The target is a DUF433 domain-containing protein from Halobacteria.

Target sequence: MTEIVSTEGVLGGQPRIADRRISVVQIVEWIHEEGMEPETVAAEFDLDLSSIYRALAYYYENVEELSDYREQRETRRRESRSEQPTPETVERL

Starting antibody Fv: VH: QVQLQESGPGLVKPSQTLSLTCSFSGFSLSTDKVGIGWIRQPSGKGLEWLAYISHSDIKDYNPSLKSRLTISKDTSKNQVSLKITSVTAADTAVYFCARRSDVFLDYWGQGTLVTVSS VL: DIQMTQSTSSLSASVGDRVTITCRASQRIRDFLAWYQQKPGKAVKLLIYYVDNLESGVPSRFSGSGSGTDYTLTISSLQQEDFATYFCQQHFIGHWTFGQGTKLEIK

This is the structural model for those sequences.
């Protein structure tokens, strides 16, 4: 039976497939935003198809939690990017 | 302790088939949901993915090389093999095998040099 | 068909420097971005997965950031053992592609 877990220090604590480093949000984005078929996601990432549908169900049962996670992550990434020019740099500290 | 080690012929003549073996320990394709990938690196150049095989025998190949590649596994021996047909000097490289756990390559072998020389 | 570009092939730096290495994808890769460290004569080492998660045993001076097509690896205070070649890698939709590598050399 596929279990959705959260573990501090794994994927930033976000909900994921137990014993894997594949998050619920990633599965949802692959299917809904990238248009991948559930069967394709399962095959590509070596998951049971039931695990895909378990993650989708978890997502729709927990939309507020997962939306908060995505927004917090995007804020962190925007803040980190503002410190680093493109292209590469070396700074003396 | 996860370990992988590549073995190969060292020297191969053009037009021959290159055969490589990845022997691994610390995990098993019979009980662990992982797979083995092959990557090569020509001298002074970047890394090029070649092929992948999962514990469930799902195979994937670099499209530009697919017609020349065959990957297989022997789960009871903890080995994965790669064959590359019709080799040329362009196939001279260090060949690595690596474990794919989830979606990334978390353990790599140290690599084996294969030289294609006429 | 996703290309990963590391625009700089080598960087020179000194111990204690803050170093930033960049990687650009030819299209969005949905955080399927990893960083690897390669030293001569040693097995390649996974440093960072999913953009900003440190693999177990990787020193905290390493960090990753980015989204969409632009990603960075940062070493906050360079140590002697950090002189190596660094590769980014994407694994989106079944095709693994690596950046060309950025060699970090002693100044």
């Amino acid at each position: 039976m596929t279990e959705i877990v959260s573990t501090e220090g794994v994927l930033g604590g976000q909900p994921r497939i137990a014993d894997r480093r594949i998050s619920v949000v990633q599965i949802v984005e692959w299917i809904h935003e990238e248009g991948m078929e559930p069967e394709t996601v399962a095959a590509e990432f070596d998951l049971d198809l039931s695990s895909i549908y378990r993650a989708l169900a978890y997502y729709y049962e927990n939309v507020e939690e997962l939306s908060d996670y995505r927004e917090q992550r995007e804020t962190r990434r925007r803040e980190s990017r503002s410190e680093q020019p493109t292209p590469e740099t070396v700074e003396r500290l | 302790q996860v370990q992988l080690q590549e073995s190969g012929p060292g020297l191969v003549k053009p037009s021959q088939t290159l055969s490589l073996t990845c022997s691994f320990s610390g995990f098993s394709l019979s009980t662990d949901k992982v797979g083995i990938g092959w990557i090569r690196q020509p001298s002074g150049k970047g890394l090029e993915w070649l092929a992948y095989i999962s514990h469930s025998d799902i195979k994937d190949y670099n499209p530009s090389l697919k017609s020349r590649l065959t990957i297989s596994k022997d789960t009871s021996k903890n080995q994965v093999s790669l064959k590359i047909t019709s080799v040329t000097a362009a196939d001279t490289a260090v060949y690595f095998c690596a474990r794919r756990s989830d979606v990334f390559l978390d353990y790599w072998g140290q690599g084996t040099l294969v030289t294609v020389s006429s | 068909d996703i290309q990963m570009t590391q625009s700089t092939s080598s960087l020179s730096a000194s111990v204690g420097d803050r170093v930033t290495i960049t990687c650009r994808a030819s299209q969005r890769i949905r955080d399927f971005l990893a960083w690897y460290q390669q030293k001569p004569g040693k097995a390649v080492k996974l440093l960072i997965y999913y953009v900003d998660n440190l693999e177990s045993g990787v020193p905290s001076r390493f960090s990753g950031s980015g989204s969409g097509t632009d990603y960075t690896l940062t070493i906050s205070s360079l140590q002697q053992e950090d002189f190596a070649t660094y590769f980014c890698q994407q694994h989106f939709i079944g095709h693994w592609t690596f950046g060309q590598g950025t060699k970090l050399e002693i100044k």

All structures and binding changes described here are computed predictions, and none has been measured.

What does H55I do in the heavy chain (HC), where His55 of CDR-H2 rests against the target's Asp46 and hydrogen-bonds to it? (Numbering is sequential along each chain, LC marks the light chain, and residues with no chain label are the target's.) The substitution is predicted to be tolerated, leaving the starting design as the running best. Isoleucine only grazes Asp46, but HC Ser56 picks up a hydrogen bond to it, which may compensate.

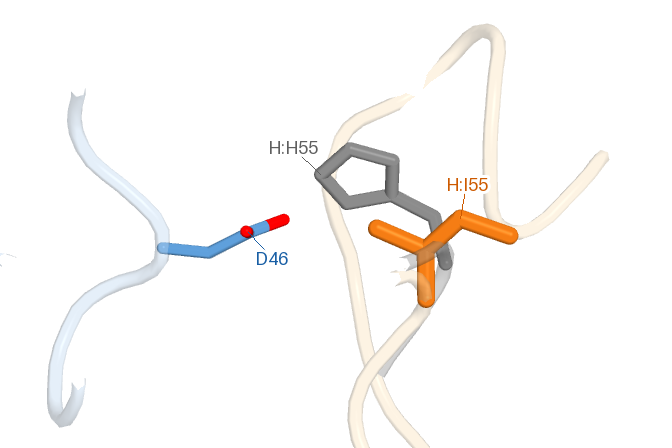
HC H55I beside Asp46, with the old side chain in gray, the new one in orange and target residues in blue. In every panel, a dashed line is a polar contact in that particular model; only those that persist from model to model count as bonds in the text.

What about HC G35R, at a CDR-H1 glycine with no lasting target contact? This is predicted to be advantageous and becomes the running best. The arginine forms a salt bridge with Asp46 and hydrogen-bonds to the backbone of Ala43 and Glu44, while HC His55 gives up its bond to Asp46. A long, positive side chain seems to suit an acidic patch that glycine cannot reach.

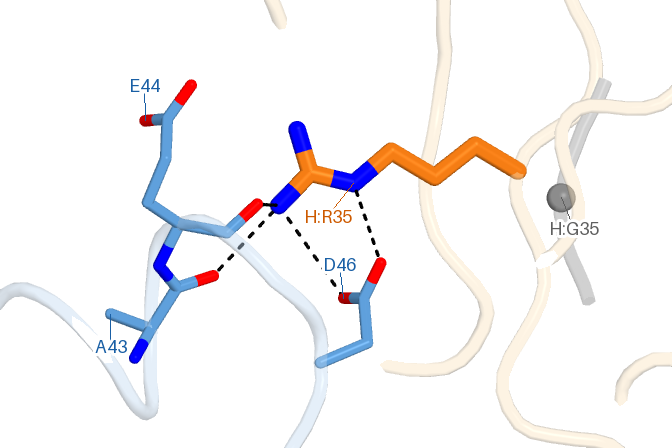
HC G35R with the target's Ala43, Glu44 and Asp46.

How does LC F32W fare, enlarging a CDR-L1 ring that leans on Trp30? It is predicted to be advantageous and is carried forward. Tryptophan keeps the Trp30 contact and extends to Met36, Glu44 and Phe45, and neighboring LC Asp31 gains a hydrogen bond to Trp30. The broader ring probably covers this largely hydrophobic surface more fully.

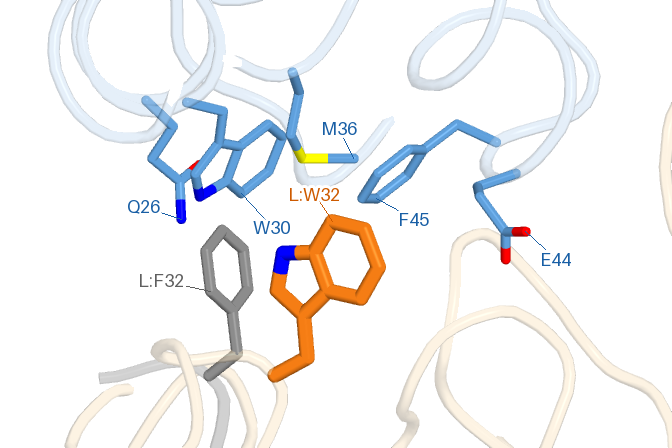
LC F32W among the target's Gln26, Trp30, Met36, Glu44 and Phe45.

What follows from LC Y49L, at a framework tyrosine lying against Arg21? The mutant is predicted to be damaging and is dropped. Leucine hardly reaches Arg21, which suggests that a branched aliphatic group cannot replace the flat aromatic face against which arginine often settles.

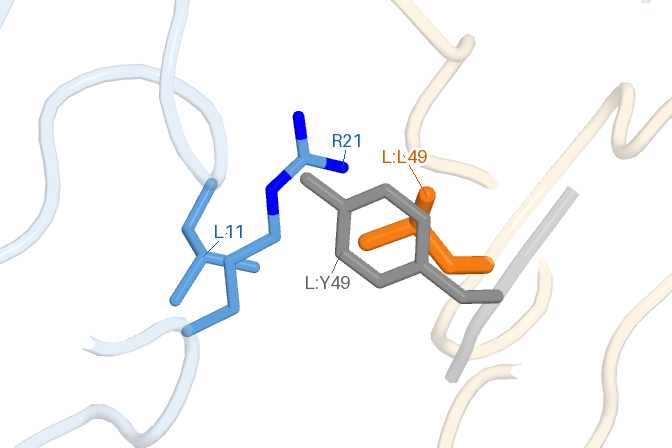
LC Y49L near the target's Leu11 and Arg21.

And if LC Y49D offers Arg21 a negative charge in place of that ring? This too is predicted to be damaging, so tyrosine stays. Aspartate does form a salt bridge with Arg21, but the binder shifts on the target and HC Asp106 loses its own bridge to that arginine. The mutant apparently trades one ion pair for another while surrendering the ring.

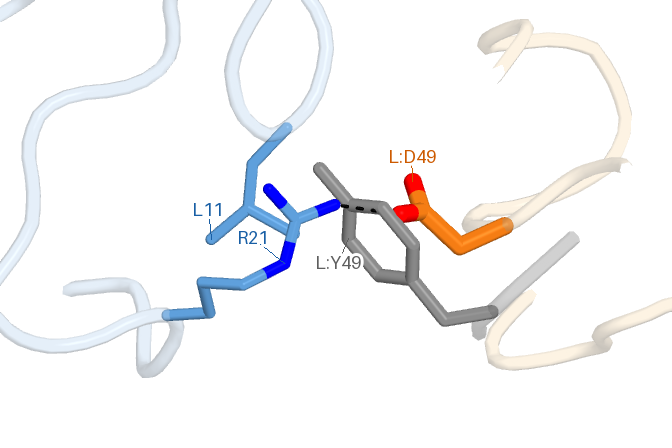
LC Y49D near the target's Leu11 and Arg21.

How does HC H55N turn out, now that the histidine touches Asp46 without a hydrogen bond? It is predicted to be tolerated, and the running best is unchanged. Asparagine makes no persistent contact, so, as with isoleucine, this position seems to contribute little.

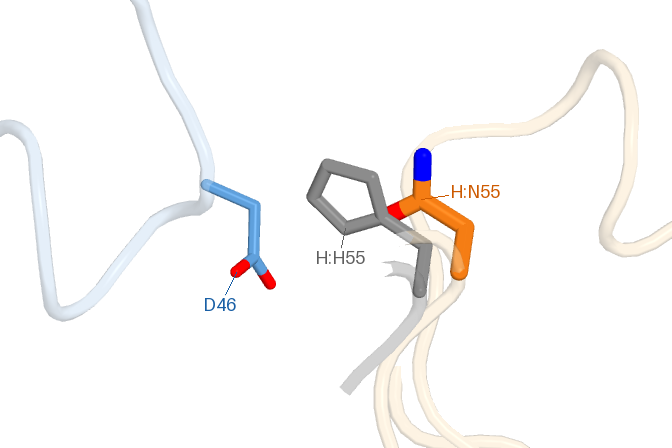
HC H55N beside the target's Asp46.

What happens when HC V103Y is combined with LC N53F/F92S, given that the valine touches Phe45, the asparagine just brushes Leu11 and the phenylalanine has no stable partner? Together they are predicted to be advantageous, and all three enter the running best. In CDR-H3, HC Tyr103 lies against Arg21, Gln26, Trp30 and Phe45, hydrogen-bonding to Gln26 and the Arg21 backbone. LC Phe53 covers Leu11 and Gly12, while LC Ser92 stays clear of the target. The new rings are plausible sources of the gain, though this mutant alone cannot divide the credit.

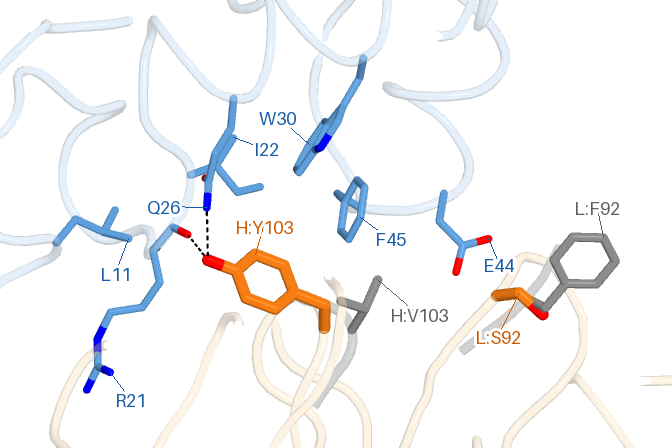
HC V103Y and LC F92S with the target's Leu11, Arg21, Ile22, Gln26, Trp30, Glu44 and Phe45.

What does LC V51E bring to a CDR-L2 position that does not engage the target? The substitution is predicted to be damaging and is set aside. Glutamate forms salt bridges with Arg73 and Arg77, so the contacts do not explain the result. One possibility is that crowding another acid near LC Asp31 and LC Asp52 costs more than the bridges return.

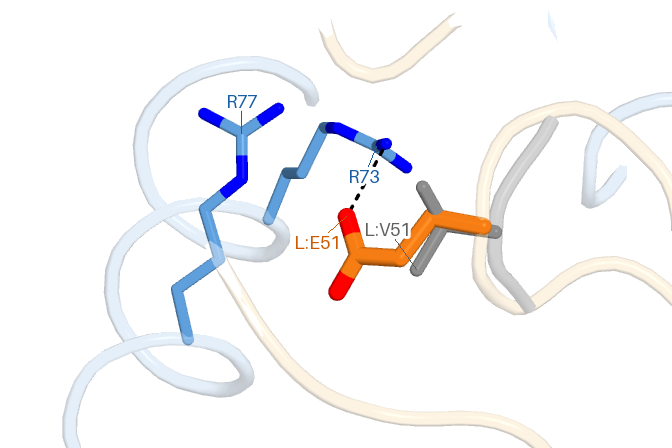
LC V51E with the target's Arg73 and Arg77.

Where does HC R100H with LC W32M/I93H lead, when the arginine bonds to the side chain and backbone of Glu44, the isoleucine also touches Glu44, and the tryptophan spans Trp30, Met36, Glu44 and Phe45? The combination is predicted to be damaging and is not kept. HC His100 lets go of the target and LC Met32 retains only Trp30 and Phe45, although the backbone of LC His93 hydrogen-bonds to Glu44. HC Arg35 also loses its bonds to Ala43 and Asp46. Lost charge pairing and thinner packing may both contribute.

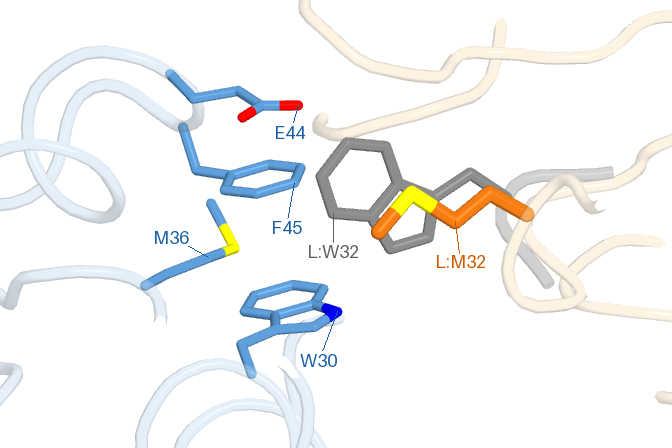
LC W32M with the target's Trp30, Met36, Glu44 and Phe45.

What of HC Y103I with LC R30S/W32F, which replaces both large rings on Trp30 and Phe45, along with an arginine that pairs with Glu34 and touches Met36? This mutant is predicted to be damaging, and the running best stands. HC Ile103 reaches only Phe45, LC Phe32 misses Met36 and Glu44, and LC Ser30 scarcely meets Glu34. Smaller side chains probably leave the surface less well covered, but no one substitution can be blamed.

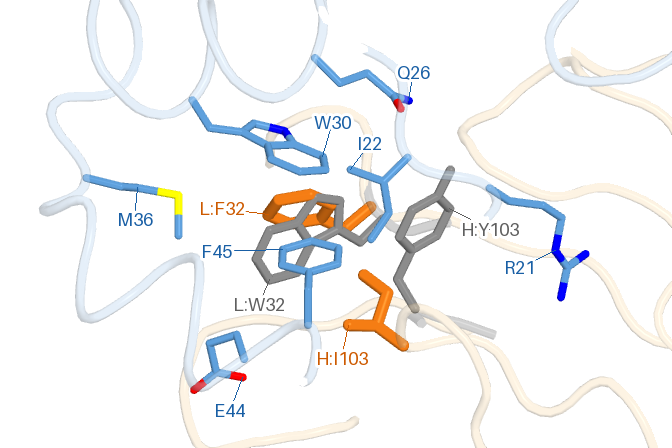
HC Y103I and LC W32F with the target's Arg21, Ile22, Gln26, Trp30, Met36, Glu44 and Phe45.

What if HC Y103A alone trims the tyrosine that contacts Arg21, Gln26, Trp30 and Phe45? Alanine is predicted to be damaging, so tyrosine remains. At this position only the Phe45 contact survives, and the hydrogen bonds disappear. This isolates the tyrosine's value, which likely comes from combining a broad ring with hydrogen bonding.

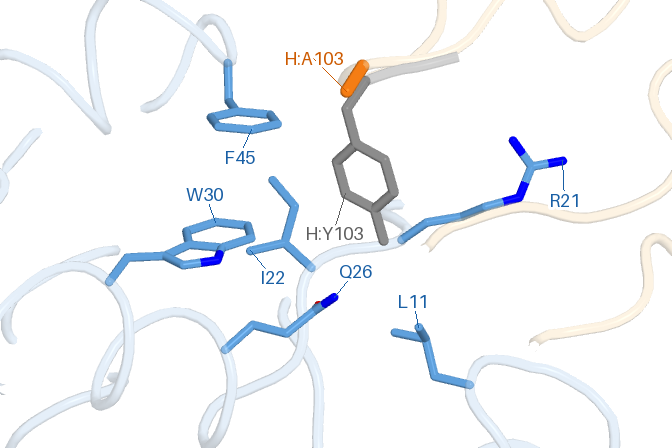
HC Y103A with the target's Leu11, Arg21, Ile22, Gln26, Trp30 and Phe45.

How does the design respond to LC R30K, where arginine forms a salt bridge with Glu34 and lies along Met36? Lysine is predicted to be tolerated but is not adopted. It still touches both residues, and LC Arg28 takes over the pairing with Glu34, which may explain why little changes.

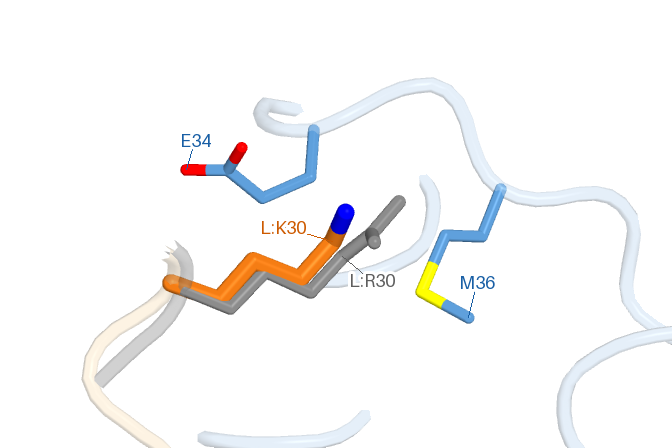
LC R30K beside the target's Glu34 and Met36.

What comes of HC F104W, at a CDR-H3 phenylalanine resting on Arg21? It is predicted to be severely damaging and is discarded. Tryptophan still touches Arg21, but adjacent HC Tyr103 loses its hold on Arg21 and its hydrogen bond to Gln26. The added bulk probably pushes that valuable neighbor out of place.

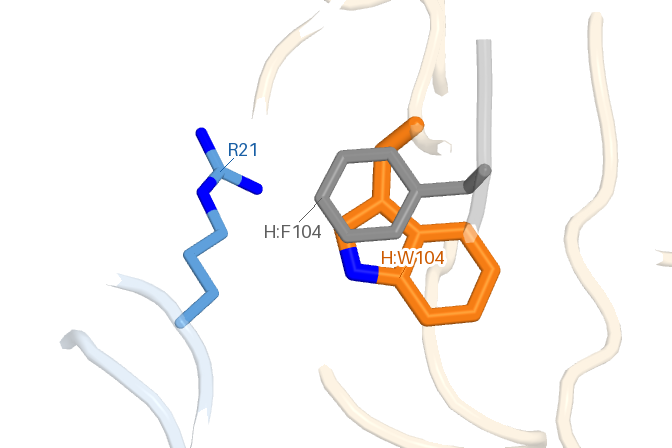
HC F104W beside the target's Arg21.

And HC F104Q, which exchanges the same ring on Arg21 for a flexible amide? This is predicted to be tolerated, with no change to the running best. Glutamine makes only glancing contact with Arg21, while small gains appear elsewhere, including a salt bridge from HC Lys33 to Asp48. Leaving room for HC Tyr103 seems to matter more here than touching the target.

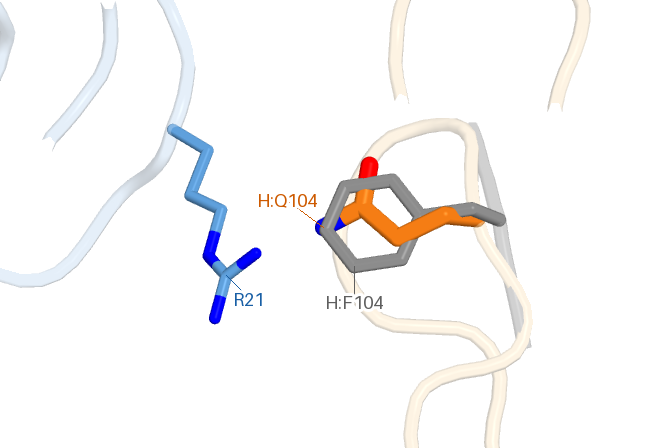
HC F104Q beside the target's Arg21.

What is the effect of HC R100P, at the CDR-H3 arginine that holds Glu44 by both charge and a backbone hydrogen bond? Proline is predicted to be severely damaging, and arginine is retained. The position disengages, HC Arg35 loses its bond to Ala43, and HC Tyr103 comes away from Arg21. Beyond removing a charge, proline restricts the backbone and may reshape the loop.

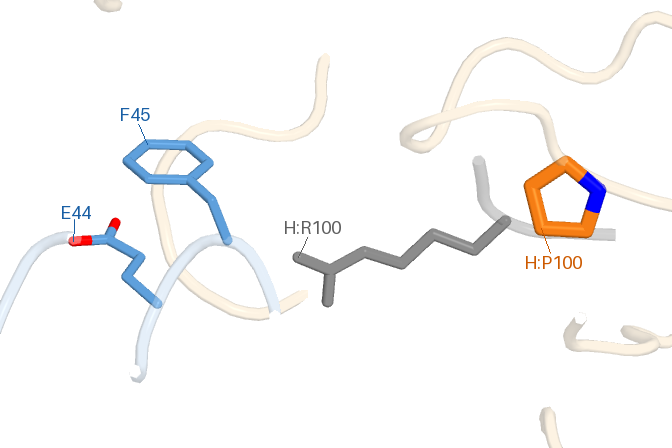
HC R100P with the target's Glu44 and Phe45.

How about HC Y103D, placing an acid where tyrosine stretches from Arg21 and Gln26 to Trp30 and Phe45? It is predicted to be severely damaging and is rejected. Aspartate keeps a hydrogen bond to the Arg21 backbone and pairs with Arg20, but abandons Gln26, Trp30 and Phe45. LC Trp32 also loses Met36, and LC Phe53 loses Gly12. Since alanine costs less, the charge itself is probably a poor match for this partly aromatic site.

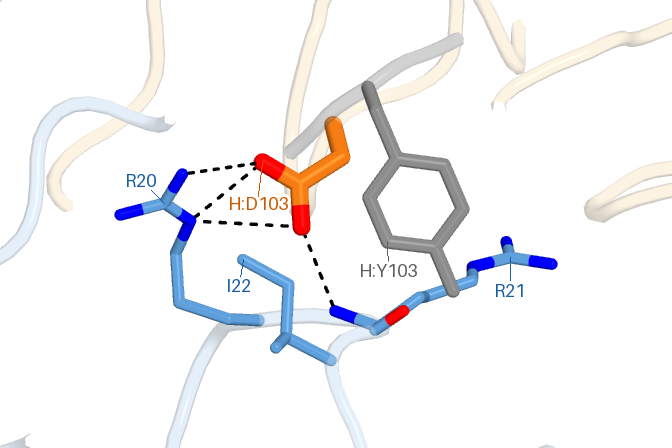
HC Y103D with the target's Arg20, Arg21 and Ile22, the old binder superimposed on the new pose.

What does LC W32V do at the tryptophan lying across Trp30, Met36, Glu44 and Phe45? The substitution is predicted to be damaging, so tryptophan stays. Valine holds none of those contacts, and LC Arg30 slips off Met36. Together with the earlier phenylalanine comparison, this suggests that the position needs reach and area as well as hydrophobicity.

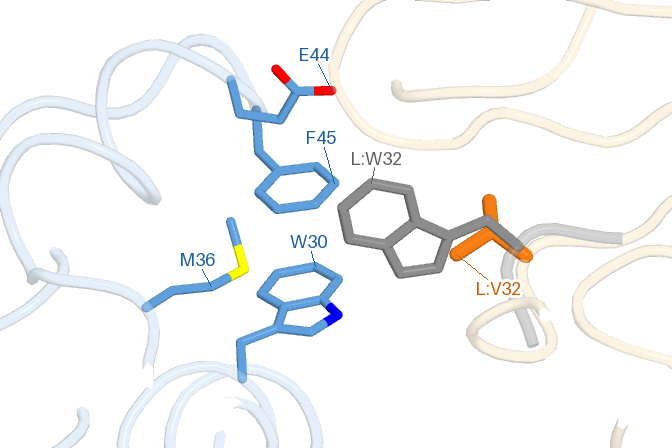
LC W32V with the target's Trp30, Met36, Glu44 and Phe45.

How does LC F53D play out, where the CDR-L2 phenylalanine sits over Leu11 and Gly12? It is predicted to be damaging and is left behind. Aspartate touches only Leu11, and LC Tyr49 loses its hydrogen bond to the Leu11 backbone. A short, charged group likely makes a poor cover for this nonpolar stretch of loop.

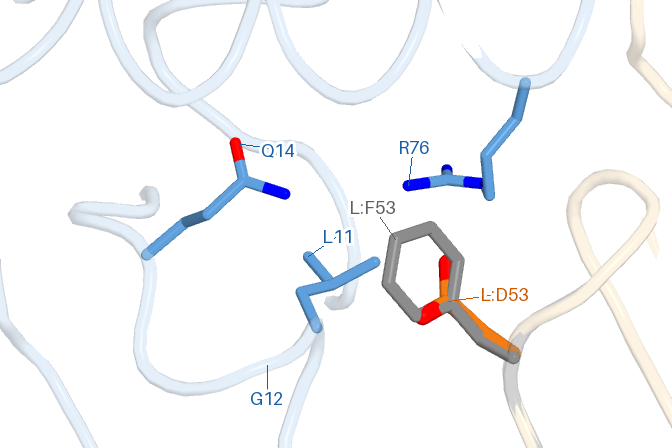
LC F53D with the target's Leu11, Gly12, Gln14 and Arg76.

The best design overall carries HC G35R/V103Y and LC F32W/N53F/F92S, a set predicted to be highly advantageous relative to the start.

Final sequence: VH: QVQLQESGPGLVKPSQTLSLTCSFSGFSLSTDKVRIGWIRQPSGKGLEWLAYISHSDIKDYNPSLKSRLTISKDTSKNQVSLKITSVTAADTAVYFCARRSDYFLDYWGQGTLVTVSS VL: DIQMTQSTSSLSASVGDRVTITCRASQRIRDWLAWYQQKPGKAVKLLIYYVDFLESGVPSRFSGSGSGTDYTLTISSLQQEDFATYFCQQHSIGHWTFGQGTKLEIK

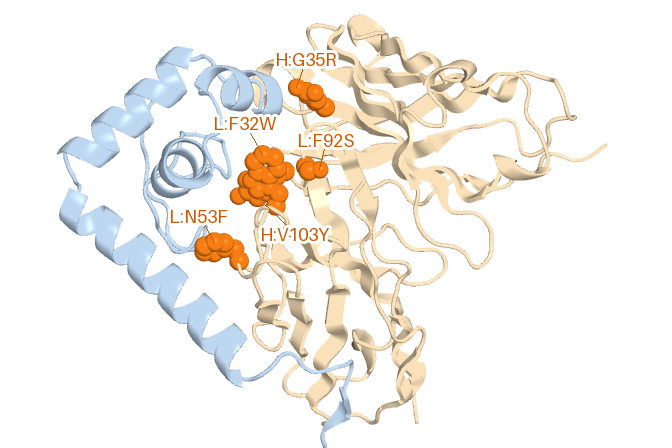
The whole final complex, with the target in pale blue, the binder in pale orange and side chains that differ from the start as orange spheres.

Against this target, the predictions favor an aromatic center flanked by complementary charges. They prefer tyrosine at HC 103 and tryptophan at LC 32 over Trp30 and Phe45, tyrosine at LC 49 against Arg21, and phenylalanine at LC 53 over Leu11 and Gly12. Arginines at HC 35 and HC 100 suit the acidic stretch around Glu44 and Asp46. The LC framework also lies along the target's tail from Glu88 to Arg92 in the model, though no mutant tests that contact. There is some freedom at HC 55, and room for lysine at LC 30 or glutamine at HC 104.

The predictions disfavor shrinking the key rings, enlarging HC 104 to tryptophan and putting proline at HC 100. They also disfavor acids at LC 49, LC 51, LC 53 and HC 103, even where a target arginine is near enough to form a salt bridge.